Side-chain preferences of a nanobody modelled against a DUF3168 protein

The target was a DUF3168 domain-containing protein from Sphingomonadaceae: MTFEEDLRARVIAAPLAAQLAHWEGAPTVHWDDRPEGAGLPAIIFTVIDDAPDYDHDGRDNLIITQVQADTLAPHPALARSISDALGQLLEGAAEVNGRRFVQGLIELARTIPVVGVAGARSVYGRTLRLSIYHKE

The starting binder was a nanobody, numbered sequentially along its chain: QLQLVESGGGLVQPGGSLRLSCEASGSIISLYLMAWYRQAPGKQRELVAWILQGGTTDYADSVKGRFTISRDNAKNTVYLQMNSLRPEDTAIYYCAAHLVSFEDRSRHWGKGTPVTVSS

The two are predicted to dock like this:
């Protein structure tokens, strides 16, 4: 499966997913765009830099993928709580669909002031930028 | 800029041991994936071992169980303990540091230290 599918599956299987809203029967963890009408809290991933194989002679296939994870929530404390749990999850190792996630390094954790207004409620955000080390 | 200086190479008999050291300056190694590579005459450079910022290690199959990579962040130094050495381990061994971040992407090499395993 793709890196994106495996990372999403990893997050959906984690305890933090219980705090997310649902879209089409699954926790709201999306790549690139959040669907219109999807509820909060939600996590949006973006690939920031698609770094090629890191000069291991193809045999080890260690890959470093740089991602941004935006946690959106109706309250700032909730955005922070989910984002912190996400960071702790992704720093650790896991194996999902035959992909070995070896480590994640958090390079930025930043609260986004009021992202917008959805109906009568403010939307709060917290951004993580991570370098995710993985092997297929 | 990060500088890497290897030491500890030399001539050793089969079955012997050597410990390579890679001392870093100009930056702190805790920011980097650190690795040892080797290149035998007429062959392409190959990965021997790496150690991630979080301490996870991995090894080439040909050295697994015989070699151990470690790091001492306080001394800004990476080690390769090589035990049960074989003639096929003969090569120039290079320390390498890799940084991939949102702001910087760099790769640094030491000058290499030769290891010869022969009777």
């Amino acid at each position: 499966m793709t890196f994106e599918e495996d990372l999403r599956a990893r997050v959906i299987a984690a305890p933090l997913a219980a705090q997310l809203a649902h879209w089409e029967g699954a926790p709201t963890v999306h790549w690139d765009d959040r669907p219109e009408g999807a509820g909060l809290p939600a996590i949006i991933f973006t690939v920031i830099d698609d770094a090629p194989d890191y000069d291991h002679d193809g045999r080890d296939n260690l890959i470093i993928t740089q991602v941004q994870a935006d946690t959106l929530a109706p309250h700032p404390a909730l955005a922070r709580s989910i984002s912190d749990a996400l960071g702790q999850l992704l720093e650790g190792a896991a194996e999902v669909n035959g992909r070995r996630f070896v480590q994640g390094l958090i390079e930025l954790a930043r609260t986004i002031p009021v992202v917008g207004v959805a109906g009568a409620r403010s939307v709060y955000g917290r951004t993580l930028r991570l370098s995710i080390y993985h092997k297929e | 800029q990060l500088q890497l200086v290897e030491s500890g190479g030399g001539l050793v008999q089969p079955g012997g041991s050597l410990r390579l050291s890679c001392e870093a300056s100009g930056s702190i190694i805790s920011l980097y994936l650190m690795a040892w590579y080797r290149q035998a005459p007429g062959k392409q450079r190959e990965l021997v071992a790496w150690i991630l910022q979080g301490g996870t290690t991995d090894y080439a199959d040909s050295v697994k169980g015989r070699f151990t990579i470690s790091r001492d962040n306080a001394k800004n130094t990476v080690y390769l303990q090589m035990n049960s050495l074989r003639p096929e381990d003969t090569a120039i061994y290079y320390c390498a540091a890799h940084l991939v971040s949102f702001e910087d992407r760099s790769r640094h090499w030491g000058k290499g230290t030769p290891v010869t395993v022969s009777s």

The site spanned several target strands and adjoining loops. The binder's CDR2 lay against target L62, V102, Q103, L105, Y133 and K135, while CDR3 covered the strands around Q66 and E107 and reached the loop carrying Y54 and D55. All structures and binding outcomes here were predicted by computer, not measured. Each mutant was compared with the reference, the best design up to that point.

The first mutant swapped F to N at position 102 in CDR3. F102 had rested against target I48, Q66, E107, R129 and L130, with a backbone hydrogen bond to E107. With asparagine there, the complex was predicted to be less stable. No reliable pose emerged, but a small amide probably could not cover the same surface as the ring.

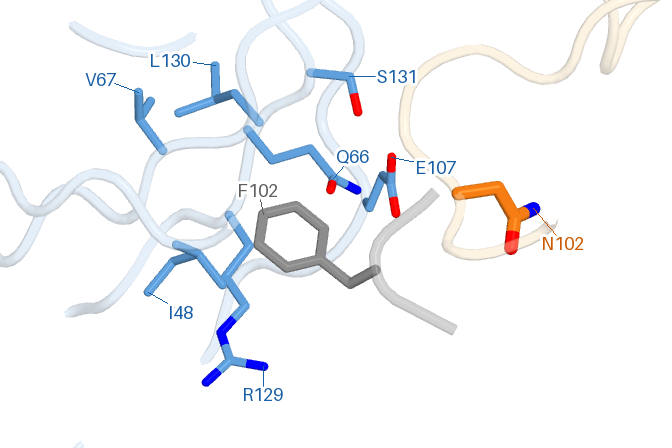
F (gray) to N (orange) at position 102, overlaid on the earlier pose, with target residues including I48, Q66 and E107 in blue. Dashes in these pictures mark polar contacts in a single prediction; the text counts only contacts that most of the models share.

The next mutant combined F to H at position 102, on the same patch, with R to Y at position 107, where arginine had formed a salt bridge with target D55. Modelling the pair suggested poorer binding. The new contacts were uncertain, and the effect of a more polar ring could not be separated from that of losing the arginine.

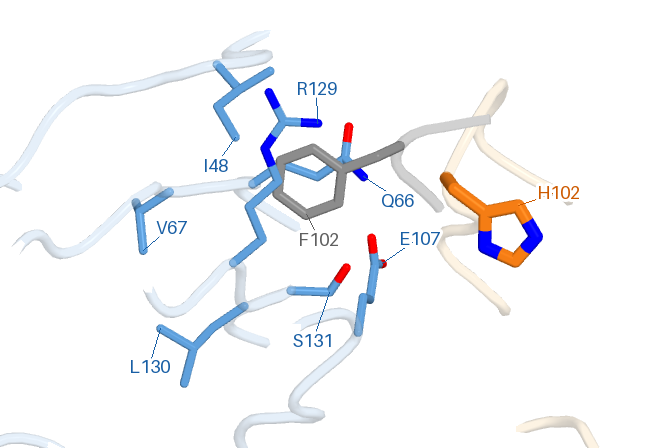
F to H at position 102, near target I48, Q66, E107 and R129.

In CDR1, L to R at position 33 replaced a leucine that only grazed target L62 and Y133. Under this swap, predicted affinity went down. The binder could not be placed with confidence, though a long, charged side chain would plausibly sit badly among such hydrophobic neighbours.

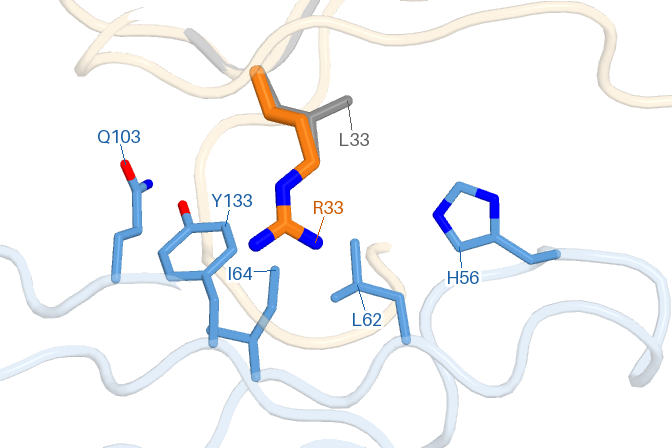
L to R at position 33, overlaid on the earlier pose near target L62, I64 and Y133.

The same leucine was changed in a mutant pairing L to P at position 33 with T to A at position 56, where threonine had leaned on target V102. This variant was expected to associate less readily than the reference. Its pose was unresolved, and either backbone strain from proline or a reduced contact at position 56 could have been responsible.

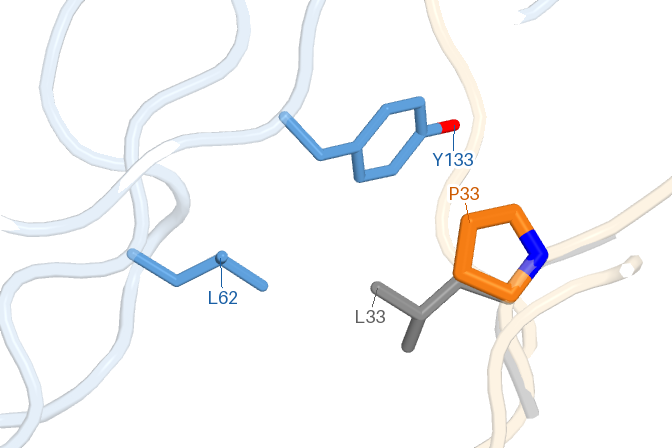
L to P at position 33, overlaid on the earlier pose beside target L62 and Y133.

In CDR2, Q to Y at position 53 replaced a glutamine that hydrogen-bonded to target Q103 and Y133 and lay against L105. The swap yielded a binder predicted to grip less firmly. No dependable structure was obtained, but a rigid ring seemed unlikely to reproduce both bonds of the amide.

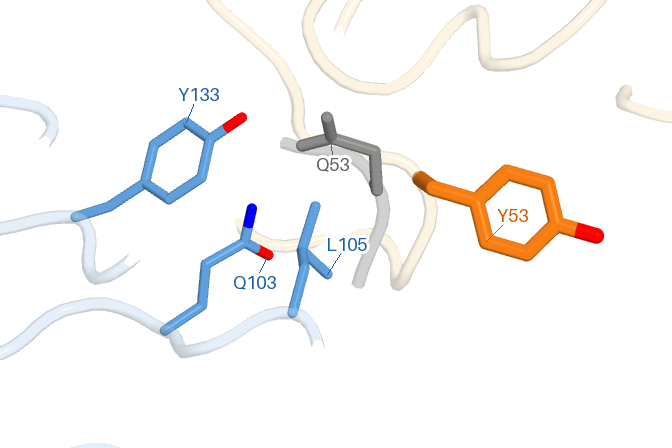
Q to Y at position 53, overlaid on the earlier pose beside target Q103, L105 and Y133.

Another mutant carried H to W at position 98 and F to M at position 102. The histidine had brushed target Y54, and the phenylalanine had covered the patch around I48 and R129. Owing to the two swaps, the modelled complex weakened. Its geometry was uncertain, and added bulk at 98, loss of the ring at 102, or both might have been the cause.

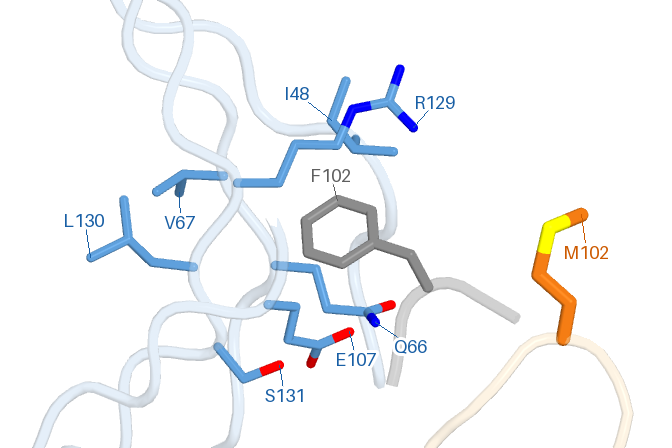
F to M at position 102, overlaid on the earlier pose near target I48, Q66 and R129.

S to T at position 101 altered a CDR3 residue with a backbone hydrogen bond to target Q66. Once the binder acquired threonine, the complex was predicted to be more stable, and this mutant became the reference. T101 kept the bond and also pressed against target E107, suggesting that its extra methyl group added packing without disturbing the backbone.

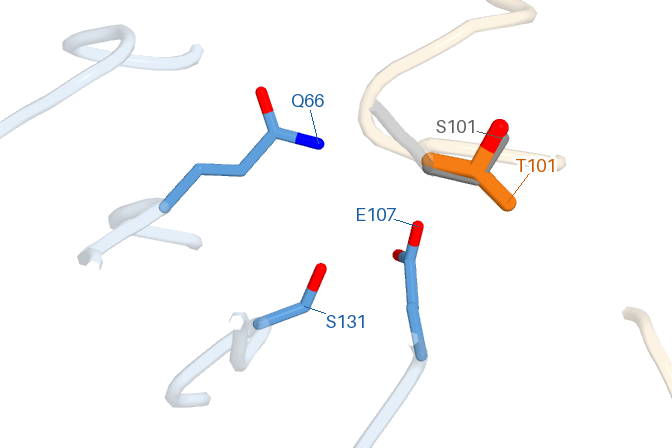
S to T at position 101, with target Q66, E107 and S131.

On this background, Q to M at position 53 removed the amide bonded to target Q103 and Y133. The calculation suggested much poorer binding. It gave no trustworthy pose, but since methionine roughly matches glutamine in size, this result and the tyrosine swap together pointed to a need for well-placed hydrogen bonds.

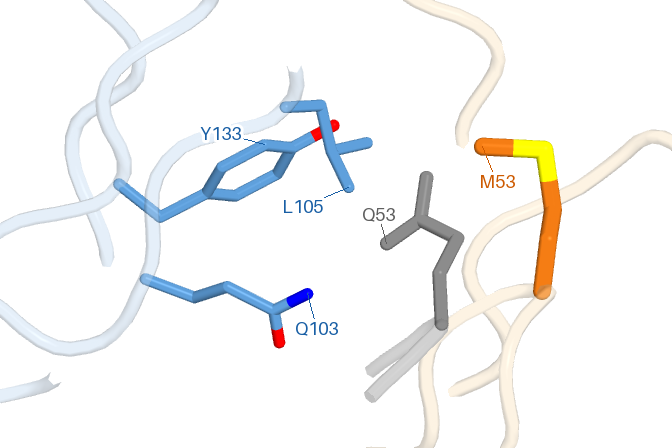
Q to M at position 53, with target Q103, L105 and Y133.

W to P at position 50 took away the CDR2 tryptophan lying on target L62. With this swap, computed affinity fell sharply. The new contacts could not be established, although proline presumably both removed a broad nonpolar surface and distorted the binder's local backbone.

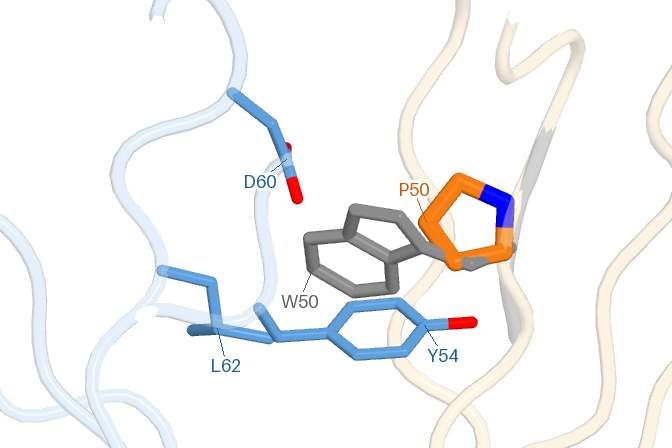
W to P at position 50, overlaid on the earlier pose near target Y54, D60 and L62.

G to D at position 54 put an acidic side chain where glycine had made a backbone hydrogen bond to target Q103. The variant was predicted to associate about as readily as the reference, which was retained. The pose shifted, leaving D54 without a steady partner. Binder W50 lost target L62, and binder L52 lost V102 and Y133. In exchange, binder Y37 hydrogen-bonded to target D60 and binder L47 met L62 and K135, so gains may have offset losses.

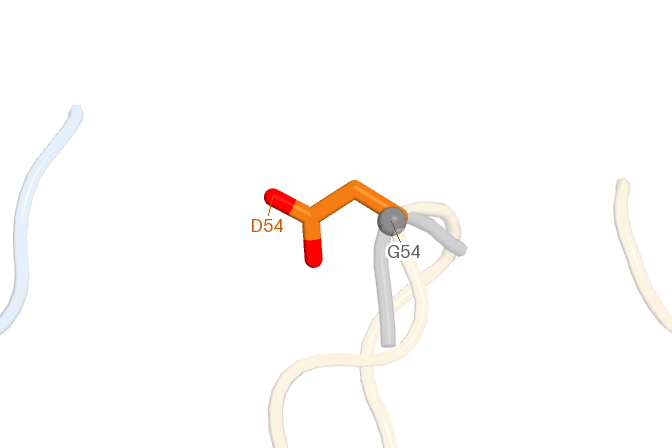
G to D at position 54, with the old binder overlaid on the new pose and no target residue near enough to draw.

F to S at position 102 removed the ring from its patch, which in this reference also included target V67. The resulting binder was expected to hold the target far less firmly. No pose was well supported, but serine, small and polar, probably left most of that surface uncovered.

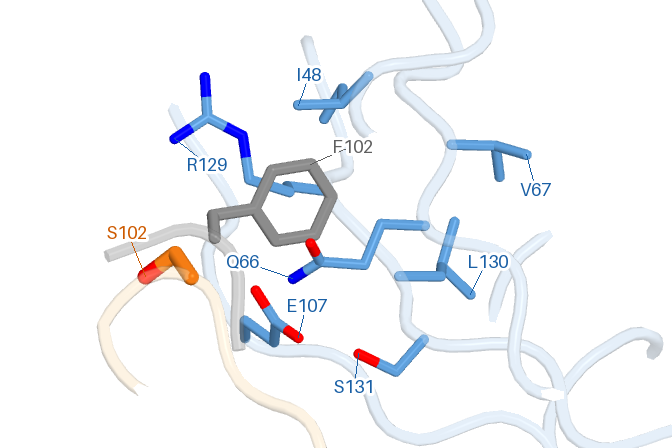
F to S at position 102, near target I48, Q66, V67 and R129.

W to M at position 50 exchanged the ring on target L62 for a flexible nonpolar chain. As a result, the predicted complex weakened. Its arrangement remained unclear, but the loss was milder than with proline, as if hydrophobicity could partly substitute for the breadth of tryptophan.

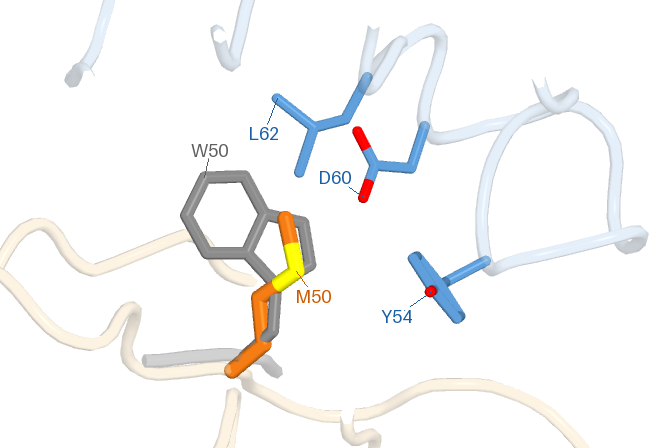
W to M at position 50, with target Y54, D60 and L62.

L to M at position 33 was then combined with T to S at position 56. The leucine had skimmed target L62 and Y133, and the threonine had rested on V102. With both swaps, the complex was computed to be more stable, and the mutant became the reference. M33 settled against target L62, while S56 scarcely reached V102 and binder F102 lost V67. Methionine's longer reach offered a plausible explanation, but neither swap was tested alone.

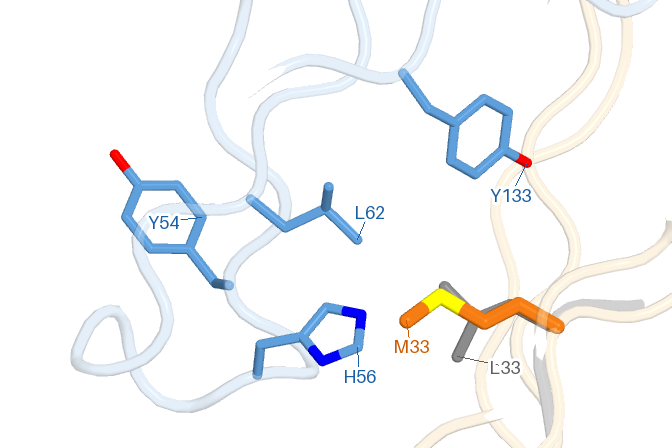
L to M at position 33, with target Y54, H56, L62 and Y133.

M to A at position 33 and G to S at position 54 changed residues that touched target L62 and Q103, respectively. Evaluating the pair in the model suggested poorer binding. A33 met target Y54 instead of L62, and S54 kept the backbone bond to Q103 while adding a further hydrogen bond and packing there. Binder D58 no longer lay near the like charge of target D60, and binder R105 lost a hydrogen bond to Q66. The losses at L62 and Q66 may have outweighed the gains, though the swaps could not be judged separately.

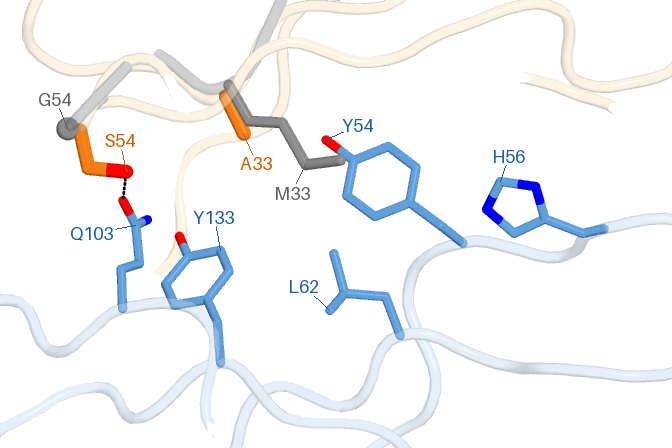
M to A at position 33 and G to S at position 54, near target Y54, L62 and Q103.

T to R at position 101 replaced the threonine that bonded to target Q66 and lay against E107. Under this swap, expected affinity declined. R101 kept both contacts, with no salt bridge to E107, and binder V100 gained a contact with Q66. The contacts therefore did not explain the result.

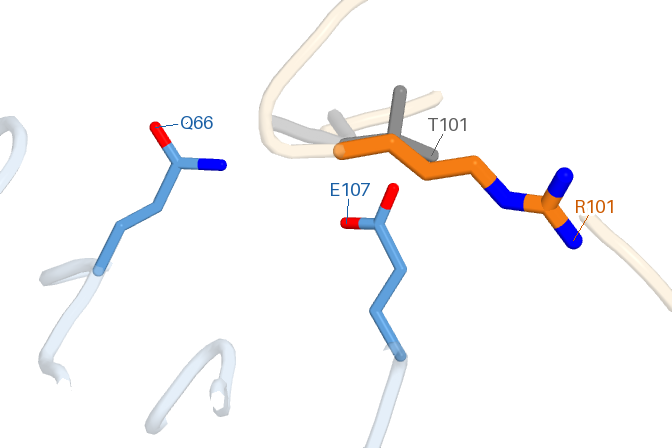
T to R at position 101, with target Q66 and E107.

The same threonine was replaced in a mutant joining T to N at position 101 with R to S at position 105. R105 had made a salt bridge with target D49 and a hydrogen bond to Q66. This variant was predicted to associate less readily than the reference. N101 preserved the threonine's contacts, whereas S105 touched target P52 instead. Losing the arginine's polar bonds was a likely cause, although asparagine may have contributed.

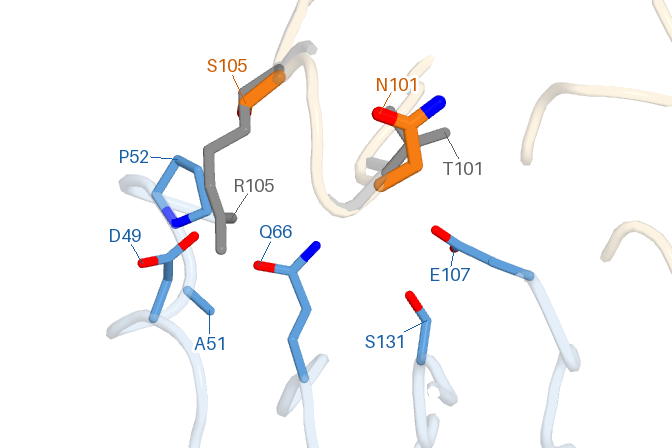
T to N at position 101 and R to S at position 105, near target D49, P52, Q66 and E107.

R to D at position 107 reversed the charge of the residue salt-bridged to target D55. The swap yielded a binder predicted to grip more firmly, and it became the reference. D107 itself only brushed target Y54, but the binder's framework residue L47 now lay against Y54 and H56 and made a backbone hydrogen bond to H56. Removing the long arginine may have let this target loop settle against the framework, more than repaying the lost bridge.

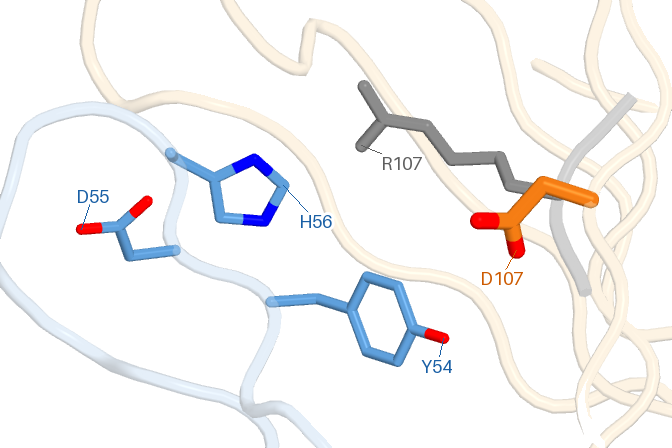
R to D at position 107, with target Y54, D55 and H56.

That mutant was the best design overall, carrying M33, S56, T101 and D107. Its predicted binding was far better than that of the start, and its interface was modelled with moderate confidence.

Its sequence was: QLQLVESGGGLVQPGGSLRLSCEASGSIISLYMMAWYRQAPGKQRELVAWILQGGSTDYADSVKGRFTISRDNAKNTVYLQMNSLRPEDTAIYYCAAHLVTFEDRSDHWGKGTPVTVSS

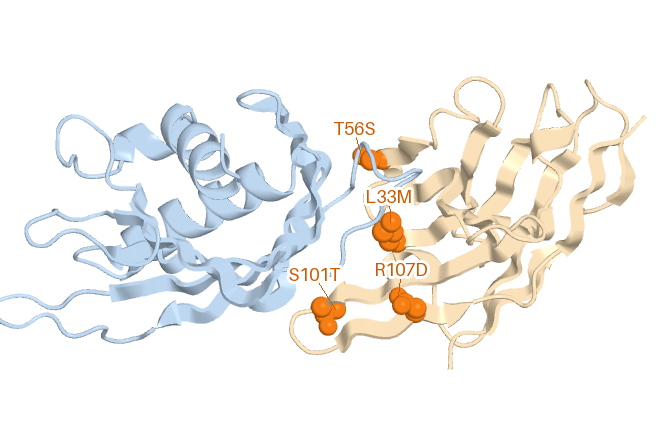
The final complex, with the target pale blue, the binder pale orange and side chains that differ from the start as orange spheres.

The predictions favored a binder with a nonpolar aromatic ring at position 102, over target I48, Q66, E107, R129 and L130, a tryptophan at 50 on target L62, and a glutamine at 53 bonded to target Q103 and Y133. Every mutant that replaced one of these fared worse. Threonine was preferred at 101 to serine or arginine. Methionine at 33, serine at 56 and an arginine at 105 facing target D49 were also favored, though only on the evidence of paired swaps. Binder L52 and V100 supplied further nonpolar packing but were never varied.

At the target loop from Y54 to H56, the predictions preferred aspartate at 107, accompanied by framework contacts, to an arginine paired with D55, so a salt bridge was not always worth preserving. They weighed against small polar residues at 102, proline or methionine at 50, arginine at 33 or 101, and giving up the amide at 53.